Student: The binder covers a stretch of strands and neighboring loops on a peroxiredoxin.

The target's sequence is: MTQHTFTLQTNWEGGRNDSGTLHAERLRTAISIPPEMDGPGIGTNPDEMLLGAAATCYIISLAAMLERSAIQAKLSMISEGIVDVTNGVFTYKEIIHNLSIKLAEHTEQNERIAKRLAHKAEETCMISKAVKGNVDIKLLLSFR

The starting antibody Fv is: VH: DVQLQESGPSLVKPSQTLSLTCSVTGDSIRYNRWSWIRKFPGNRLEYMGFVGGRDRAGYNPSLKSRISITRDTSKNQYYLDLNSVTTEDTATYYCANYRLEYWGQGTLVTVSA VL: DIVLTQSPATLSVTPGNSVSLSCRASQSIEHFLHWYQQKSHESPRLLIKYTWIRVSGIPSRFSGSGSGTDFTLSINSVETEDFGMYFCQQSFEELHTFGGGTKLEIK

In silico complex, binder last:
Amino acid sequence: MTQHTFTLQTNWEGGRNDSGTLHAERLRTAISIPPEMDGPGIGTNPDEMLLGAAATCYIISLAAMLERSAIQAKLSMISEGIVDVTNGVFTYKEIIHNLSIKLAEHTEQNERIAKRLAHKAEETCMISKAVKGNVDIKLLLSFR
Amino acid sequence: DVQLQESGPSLVKPSQTLSLTCSVTGDSIRYNRWSWIRKFPGNRLEYMGFVGGRDRAGYNPSLKSRISITRDTSKNQYYLDLNSVTTEDTATYYCANYRLEYWGQGTLVTVSA
Amino acid sequence: DIVLTQSPATLSVTPGNSVSLSCRASQSIEHFLHWYQQKSHESPRLLIKYTWIRVSGIPSRFSGSGSGTDFTLSINSVETEDFGMYFCQQSFEELHTFGGGTKLEIK
């Protein structure tokens, strides 16, 4: 069994409406509550960070699958994180990946394979599996 | 489902203050930003500004000396005050959420003597 | 301020034909461009968000494209219910702005 460990330092001074910092090997940013949640909107926030983790995991997985199937494509994606607020309780409900695929060779076969792999990548992505049962992940696919 | 409804006078005299209320149902206004937009008779839309948490607001620079947008979370309402109106302020006024996904029905305000 | 310039100001089309509406930004707004339809006596309706994402319930004949400073709303096979005003709007800055609008009318 092989394990990989990632570390992240978080610093915070003050209260709810203040800001902090986040520092890992390749991630460094300010953090605060987003404006959508009545916050100062300084740097990034947990909502965008979870969304970014899901989107990154998904698109890398799909790119690798397409490469193994010898399908060349340009991928463009806009992901949406849906957070419900009920009586001041915030719940991350859904992530929607709006994926657009431009195939270098746009045949019916390549489109069929790319569509299958796009759905497979969502099922097998590590982060999608990590949030399963708590955050629904939806894929909306189009070809250019 | 979130619903917004504008209310206020339909006629305002020049030099007076135009005051409108947006009543929000289906969700609390506390954890969002809320907008006012107007449409002039020539079909031009103008984003007027927003109000959000801790009553922080942002205003269109063309209006900033005359506009105030405030909220009352206990009534689940937010408000537009536009001072020193002229006939050029005649428009249909809309309230909407900050992302402009949900709009009120609009209320026509005429400024005339 | 980010200025959005829509062209043409008026577009006359016979139902069944296709049209493209242009929106040009005074600076890059990345993908933060949205399209609205407004018919007479109605509130604006969001059609396309973030350049190309069609809102649920909007017919597939509507599509958006572009990036940066140049954006297009396309309507394939215009229907009679499509006539009205169309506006682009940017959310790249905290203070939104609208384009001047394009009137789509029957030829």

How should I read the comparisons?

Tutor: Every structure and binding outcome here is computed rather than measured. Each variant is made from the best design so far, the incumbent, and compared with it. Binder residues carry VH or VL and are numbered sequentially along each chain; the others are the target's.

Student: Take I to V at position 29 and W to F at position 52, both in VL. The isoleucine has no steady contact, while the tryptophan lies against N98 and S100. Is this variant worse at binding than the starting design?

Tutor: Yes, it's predicted to be far worse, with no reliable placement on the target. The smaller ring may cover the strands less well, but either change could be responsible.

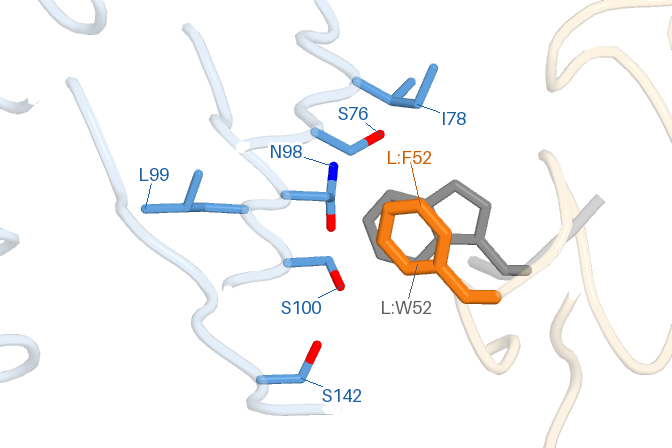
VL W to F at position 52 near N98 and S100, with the old side chain gray, the new one orange and target residues blue. Dashes in these pictures mark polar contacts in a single prediction; some don't hold up in repeat predictions, and the text doesn't count them.

Student: In VH, take R to I at position 54 and Y to F at position 98. The arginine touches N17; the tyrosine has no steady partner. Is the binder worse afterward?

Tutor: No, it's predicted to bind far better, and both changes carry forward. VH I54 contacts N17, D38 and G39, with a backbone-to-backbone hydrogen bond to G39. VH R33 gains a salt bridge to E36 and VH R56 a hydrogen bond to the G41 backbone, though VH R30 approaches the like-charged R16. Isoleucine may fit this loop more closely, but neither change is tested alone.

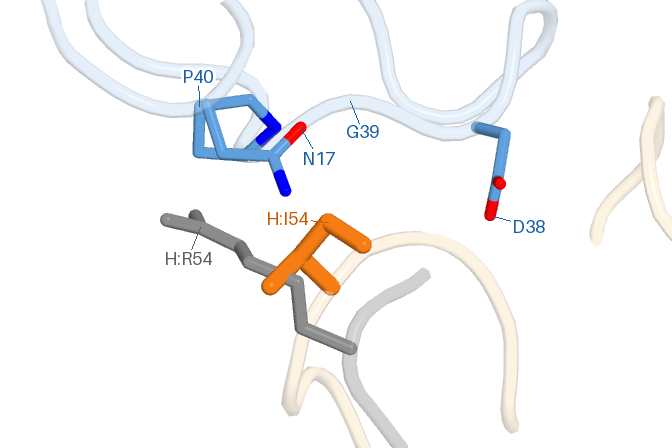
VH R to I at position 54 near N17, D38 and G39, with the old binder laid onto the new pose.

Student: Consider G to N at position 53 in VH and K to N at position 49 in VL. The glycine grazes P35, D38 and G39; the lysine forms a salt bridge with E80. Would these hurt binding?

Tutor: Yes, they're predicted to hurt badly, and no trustworthy pose emerges. Crowding the loop and removing the charge opposite E80 are both plausible causes.

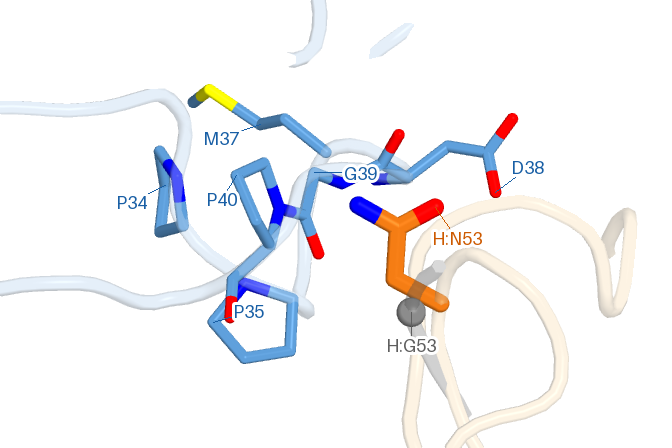
VH G to N at position 53 near P35, D38 and G39, with the variant laid onto the earlier pose.

Student: VH R30 pairs with D38 and sits near R16, while VL K49 pairs with E80. Does R to M at position 30 in VH, with K to R at position 49 in VL, make a better binder?

Tutor: No, a much worse one is predicted. VL R49 keeps the E80 bridge, but VH M30 has no steady contact. VH Y31 and VH I54 lose contact with D38, and the backbone bond to G39 goes. That suggests the methionine is at fault, without isolating it.

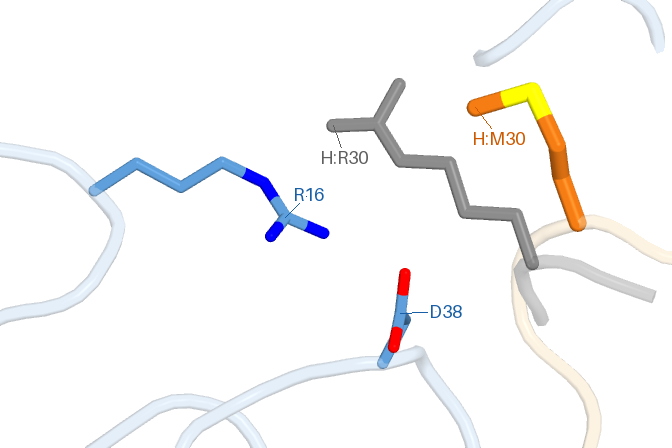
VH R to M at position 30 near R16 and D38.

Student: VH R56 hydrogen-bonds to the G41 backbone. Tighter or looser after R to Q at position 56?

Tutor: Tighter, by prediction, so this becomes the incumbent. VH Q56 rests against P40 and hydrogen-bonds to its backbone. A shorter, neutral side chain seems to suit this proline.

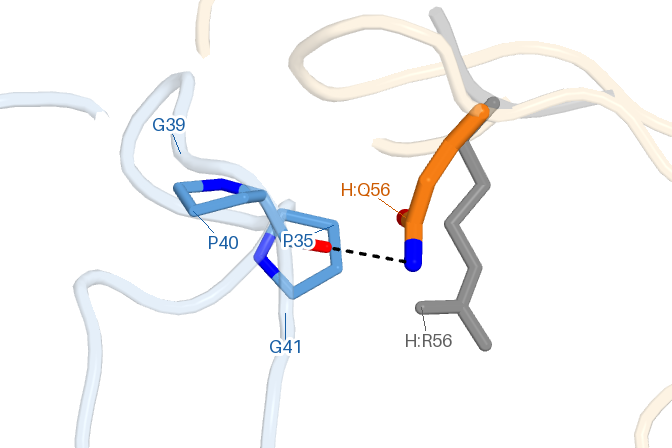
VH R to Q at position 56 near P40 and G41.

Student: Take G to T at position 53 in VH and I to W at position 53 in VL. The glycine skims the D38 loop; the isoleucine touches I78 and N98. Is this variant worse than the incumbent?

Tutor: Yes, predicted binding is far worse. VH T53 hydrogen-bonds to D38, and VL W53 spreads across I78, E80, I96, N98 and L140. Yet VH R30 and VH Y31 lose their packing against D38, so added bulk at either site may disturb the fit.

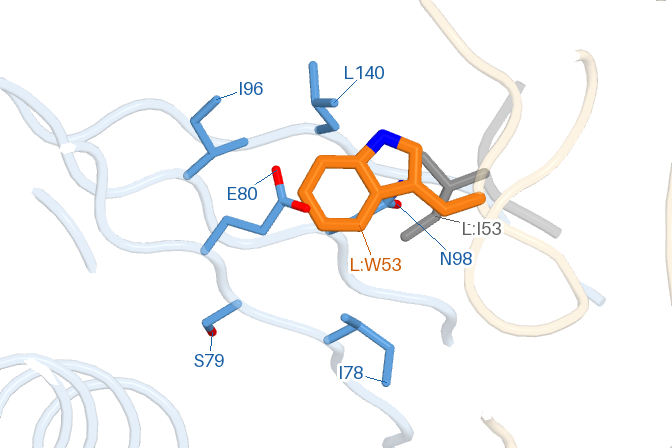
VL I to W at position 53 near I78, E80 and N98.

Student: VH E101 makes no steady target contact. Is the binder worse after E to Q at position 101?

Tutor: No, it's expected to bind about the same, and the incumbent stays. The glutamine also finds no partner, so this charge probably matters little. VL W52 loses contact with S76 at no apparent cost.

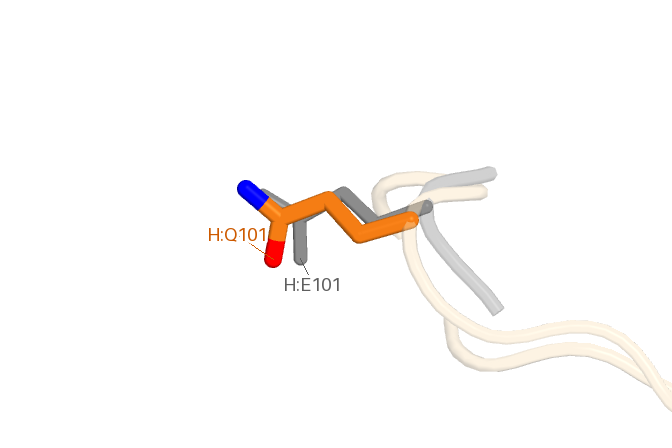
VH E to Q at position 101, with no target residue close enough to draw.

Student: VH Q56 holds P40, and VL H31 brushes S76, I78 and R144. Would Q to V at position 56 in VH, with H to Q at position 31 in VL, hurt binding?

Tutor: No, no real effect is predicted, and neither is kept. VH V56 touches P40 without the hydrogen bond, VL Q31 bonds to S76, and VH R30 gains a backbone bond to D38. VL W52 trades S76 and I78 for L99. Gains and losses may cancel.

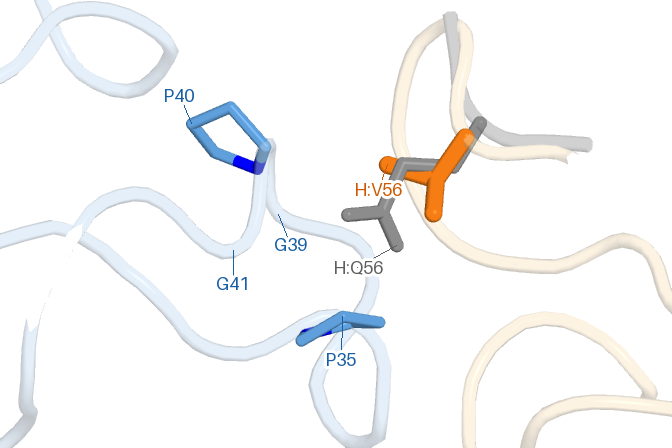
VH Q to V at position 56 near P35 and P40.

Student: With VH Q56 still against P40, does Q to E at position 56 make a better binder?

Tutor: No, a far worse one in the predictions. VH E56 touches P35 instead. Glutamate cannot donate a hydrogen bond as glutamine does, and its charge probably sits poorly near backbone carbonyls.

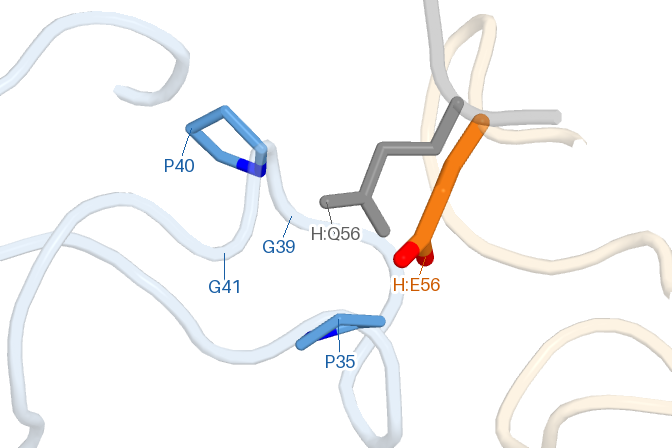
VH Q to E at position 56 near P35 and P40.

Student: In VL, take Y to R at position 50 and I to V at position 53. Both old residues touch I78, and the isoleucine also meets N98. Tighter or looser?

Tutor: Much looser, as modelled, with no dependable pose. Nonpolar cover over I78 may matter, though the two effects can't be separated.

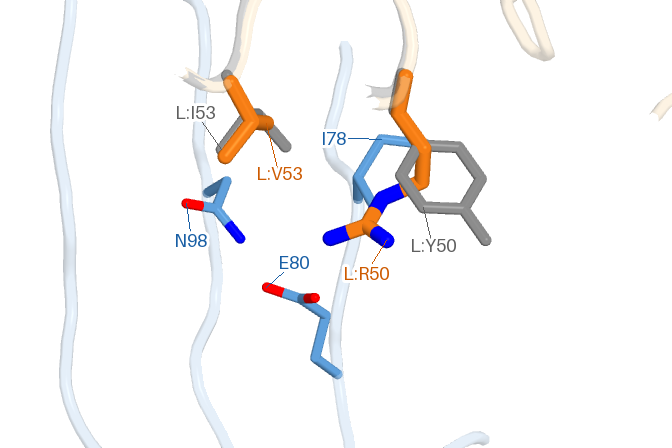
VL Y to R at position 50 and I to V at position 53 near I78, E80 and N98, with the variant laid onto the earlier pose.

Student: VH R30 lies against D38, forming a salt bridge. Is the variant with R to H at position 30 worse at binding?

Tutor: Yes, far worse by prediction. Histidine still touches D38, but the bridge goes, as does the contact between VH Y31 and D38. A long, positive side chain seems important here.

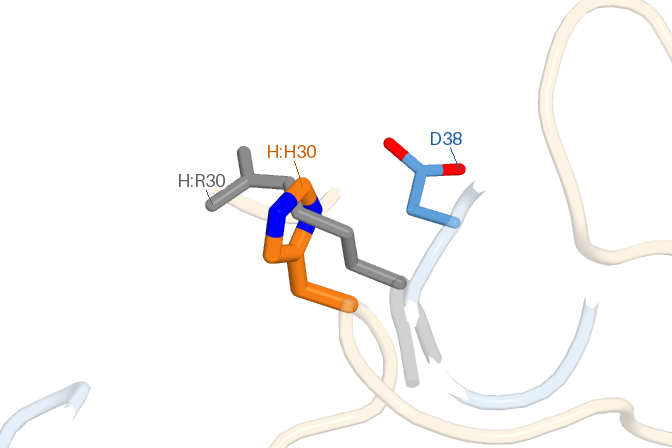
VH R to H at position 30 beside D38.

Student: Is the binder worse after Q to D at position 56 in VH, where glutamine bonds to the P40 backbone?

Tutor: Yes, it's computed to bind far worse. VH D56 only grazes P35, VH R33 loses its E36 bridge, and VH I54 loses its packing against G39. Together with the glutamate result, this suggests the acidic loop disfavors another negative charge.

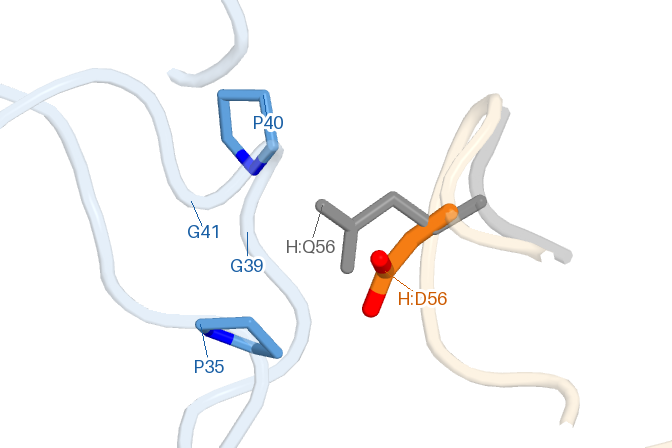
VH Q to D at position 56 near P35 and P40.

Student: VH Y31 contacts M37, D38, V85 and F90, and VL Y50 touches I78. Would Y to S at position 31 in VH, with Y to I at position 50 in VL, hurt binding?

Tutor: Yes, they're predicted to hurt greatly, leaving the pose uncertain. Serine probably cannot cover that largely hydrophobic patch, but losing either ring could contribute.

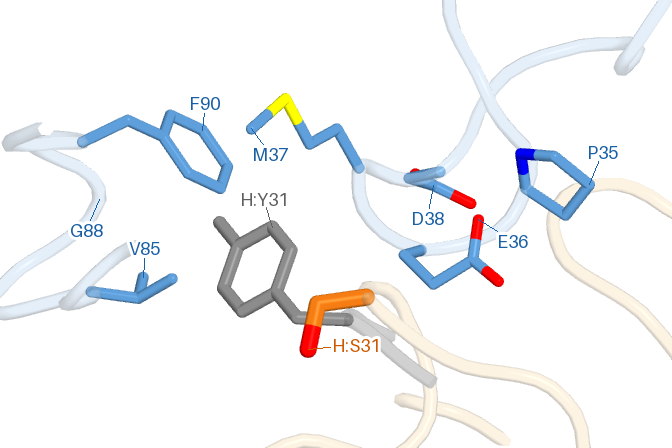
VH Y to S at position 31 near M37, V85 and F90, with the variant laid onto the earlier pose.

Student: VH I54 meets N17, D38 and G39. Does I to M at position 54 make a better binder?

Tutor: No, predicted binding is about the same, so isoleucine stays. VH M54 touches N17, G39 and P40, and its backbone bonds to D38, while VH Y31 loses its D38 contact. Either nonpolar side chain seems to fit.

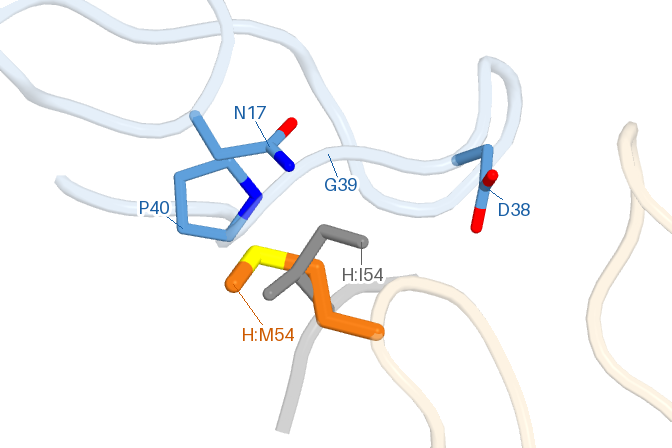
VH I to M at position 54 near N17, G39 and P40.

Student: VL W52 lies across S76, I78, N98 and S100. Tighter or looser after W to S at position 52?

Tutor: Far looser is the prediction, with no convincing placement. This change stands alone, which suggests the broad ring is needed to span the strands.

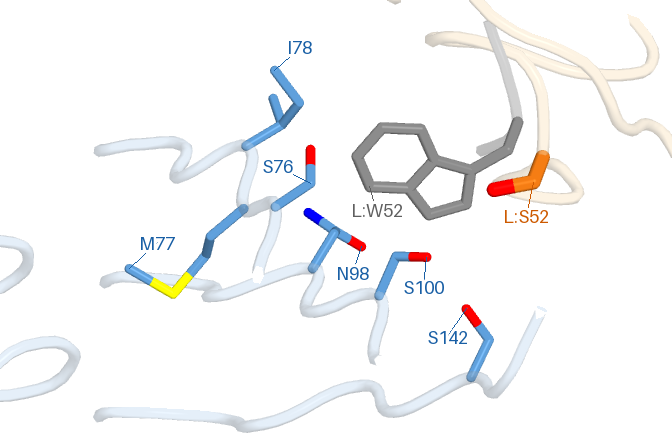
VL W to S at position 52 near S76, I78, N98 and S100.

Student: Which design comes out best?

Tutor: The one with three VH changes: R to I at position 54, R to Q at position 56 and Y to F at position 98. It's predicted to bind far better than the start, with moderate confidence in the interface.

Its sequence is: VH: DVQLQESGPSLVKPSQTLSLTCSVTGDSIRYNRWSWIRKFPGNRLEYMGFVGGIDQAGYNPSLKSRISITRDTSKNQYYLDLNSVTTEDTATYYCANFRLEYWGQGTLVTVSA VL: DIVLTQSPATLSVTPGNSVSLSCRASQSIEHFLHWYQQKSHESPRLLIKYTWIRVSGIPSRFSGSGSGTDFTLSINSVETEDFGMYFCQQSFEELHTFGGGTKLEIK

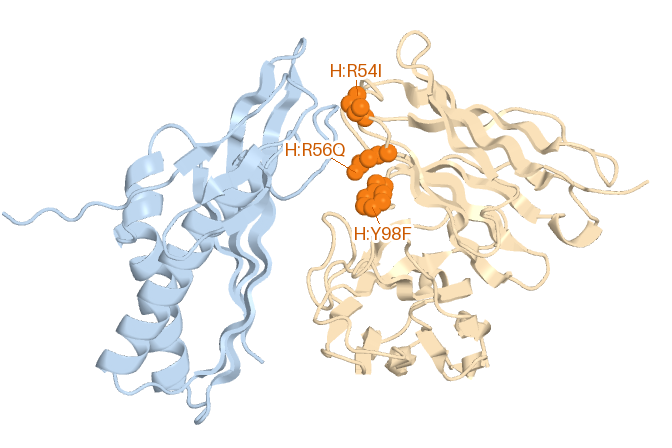
The final complex, with the target pale blue, the binder pale orange and side chains that differ from the start as orange spheres.

Student: What does this target want from a binder?

Tutor: Along the loop, the predictions favor positive partners for the acids: VH R30 and framework VH R71 at D38, and VH R33 at E36. They also favor nonpolar isoleucine or methionine at VH 54 and a neutral residue, such as glutamine, against P40 at VH 56. On the strands, they favor the broad ring of VL W52.

Paired changes give less direct support for aromatic VH Y31 against M37, V85 and F90, for VL Y50 and VL I53 over I78, and for VL K49 opposite E80. Avoid acids at VH 56, losing the charge at VH 30 and shrinking VL W52, and be wary of adding a side chain at VH G53.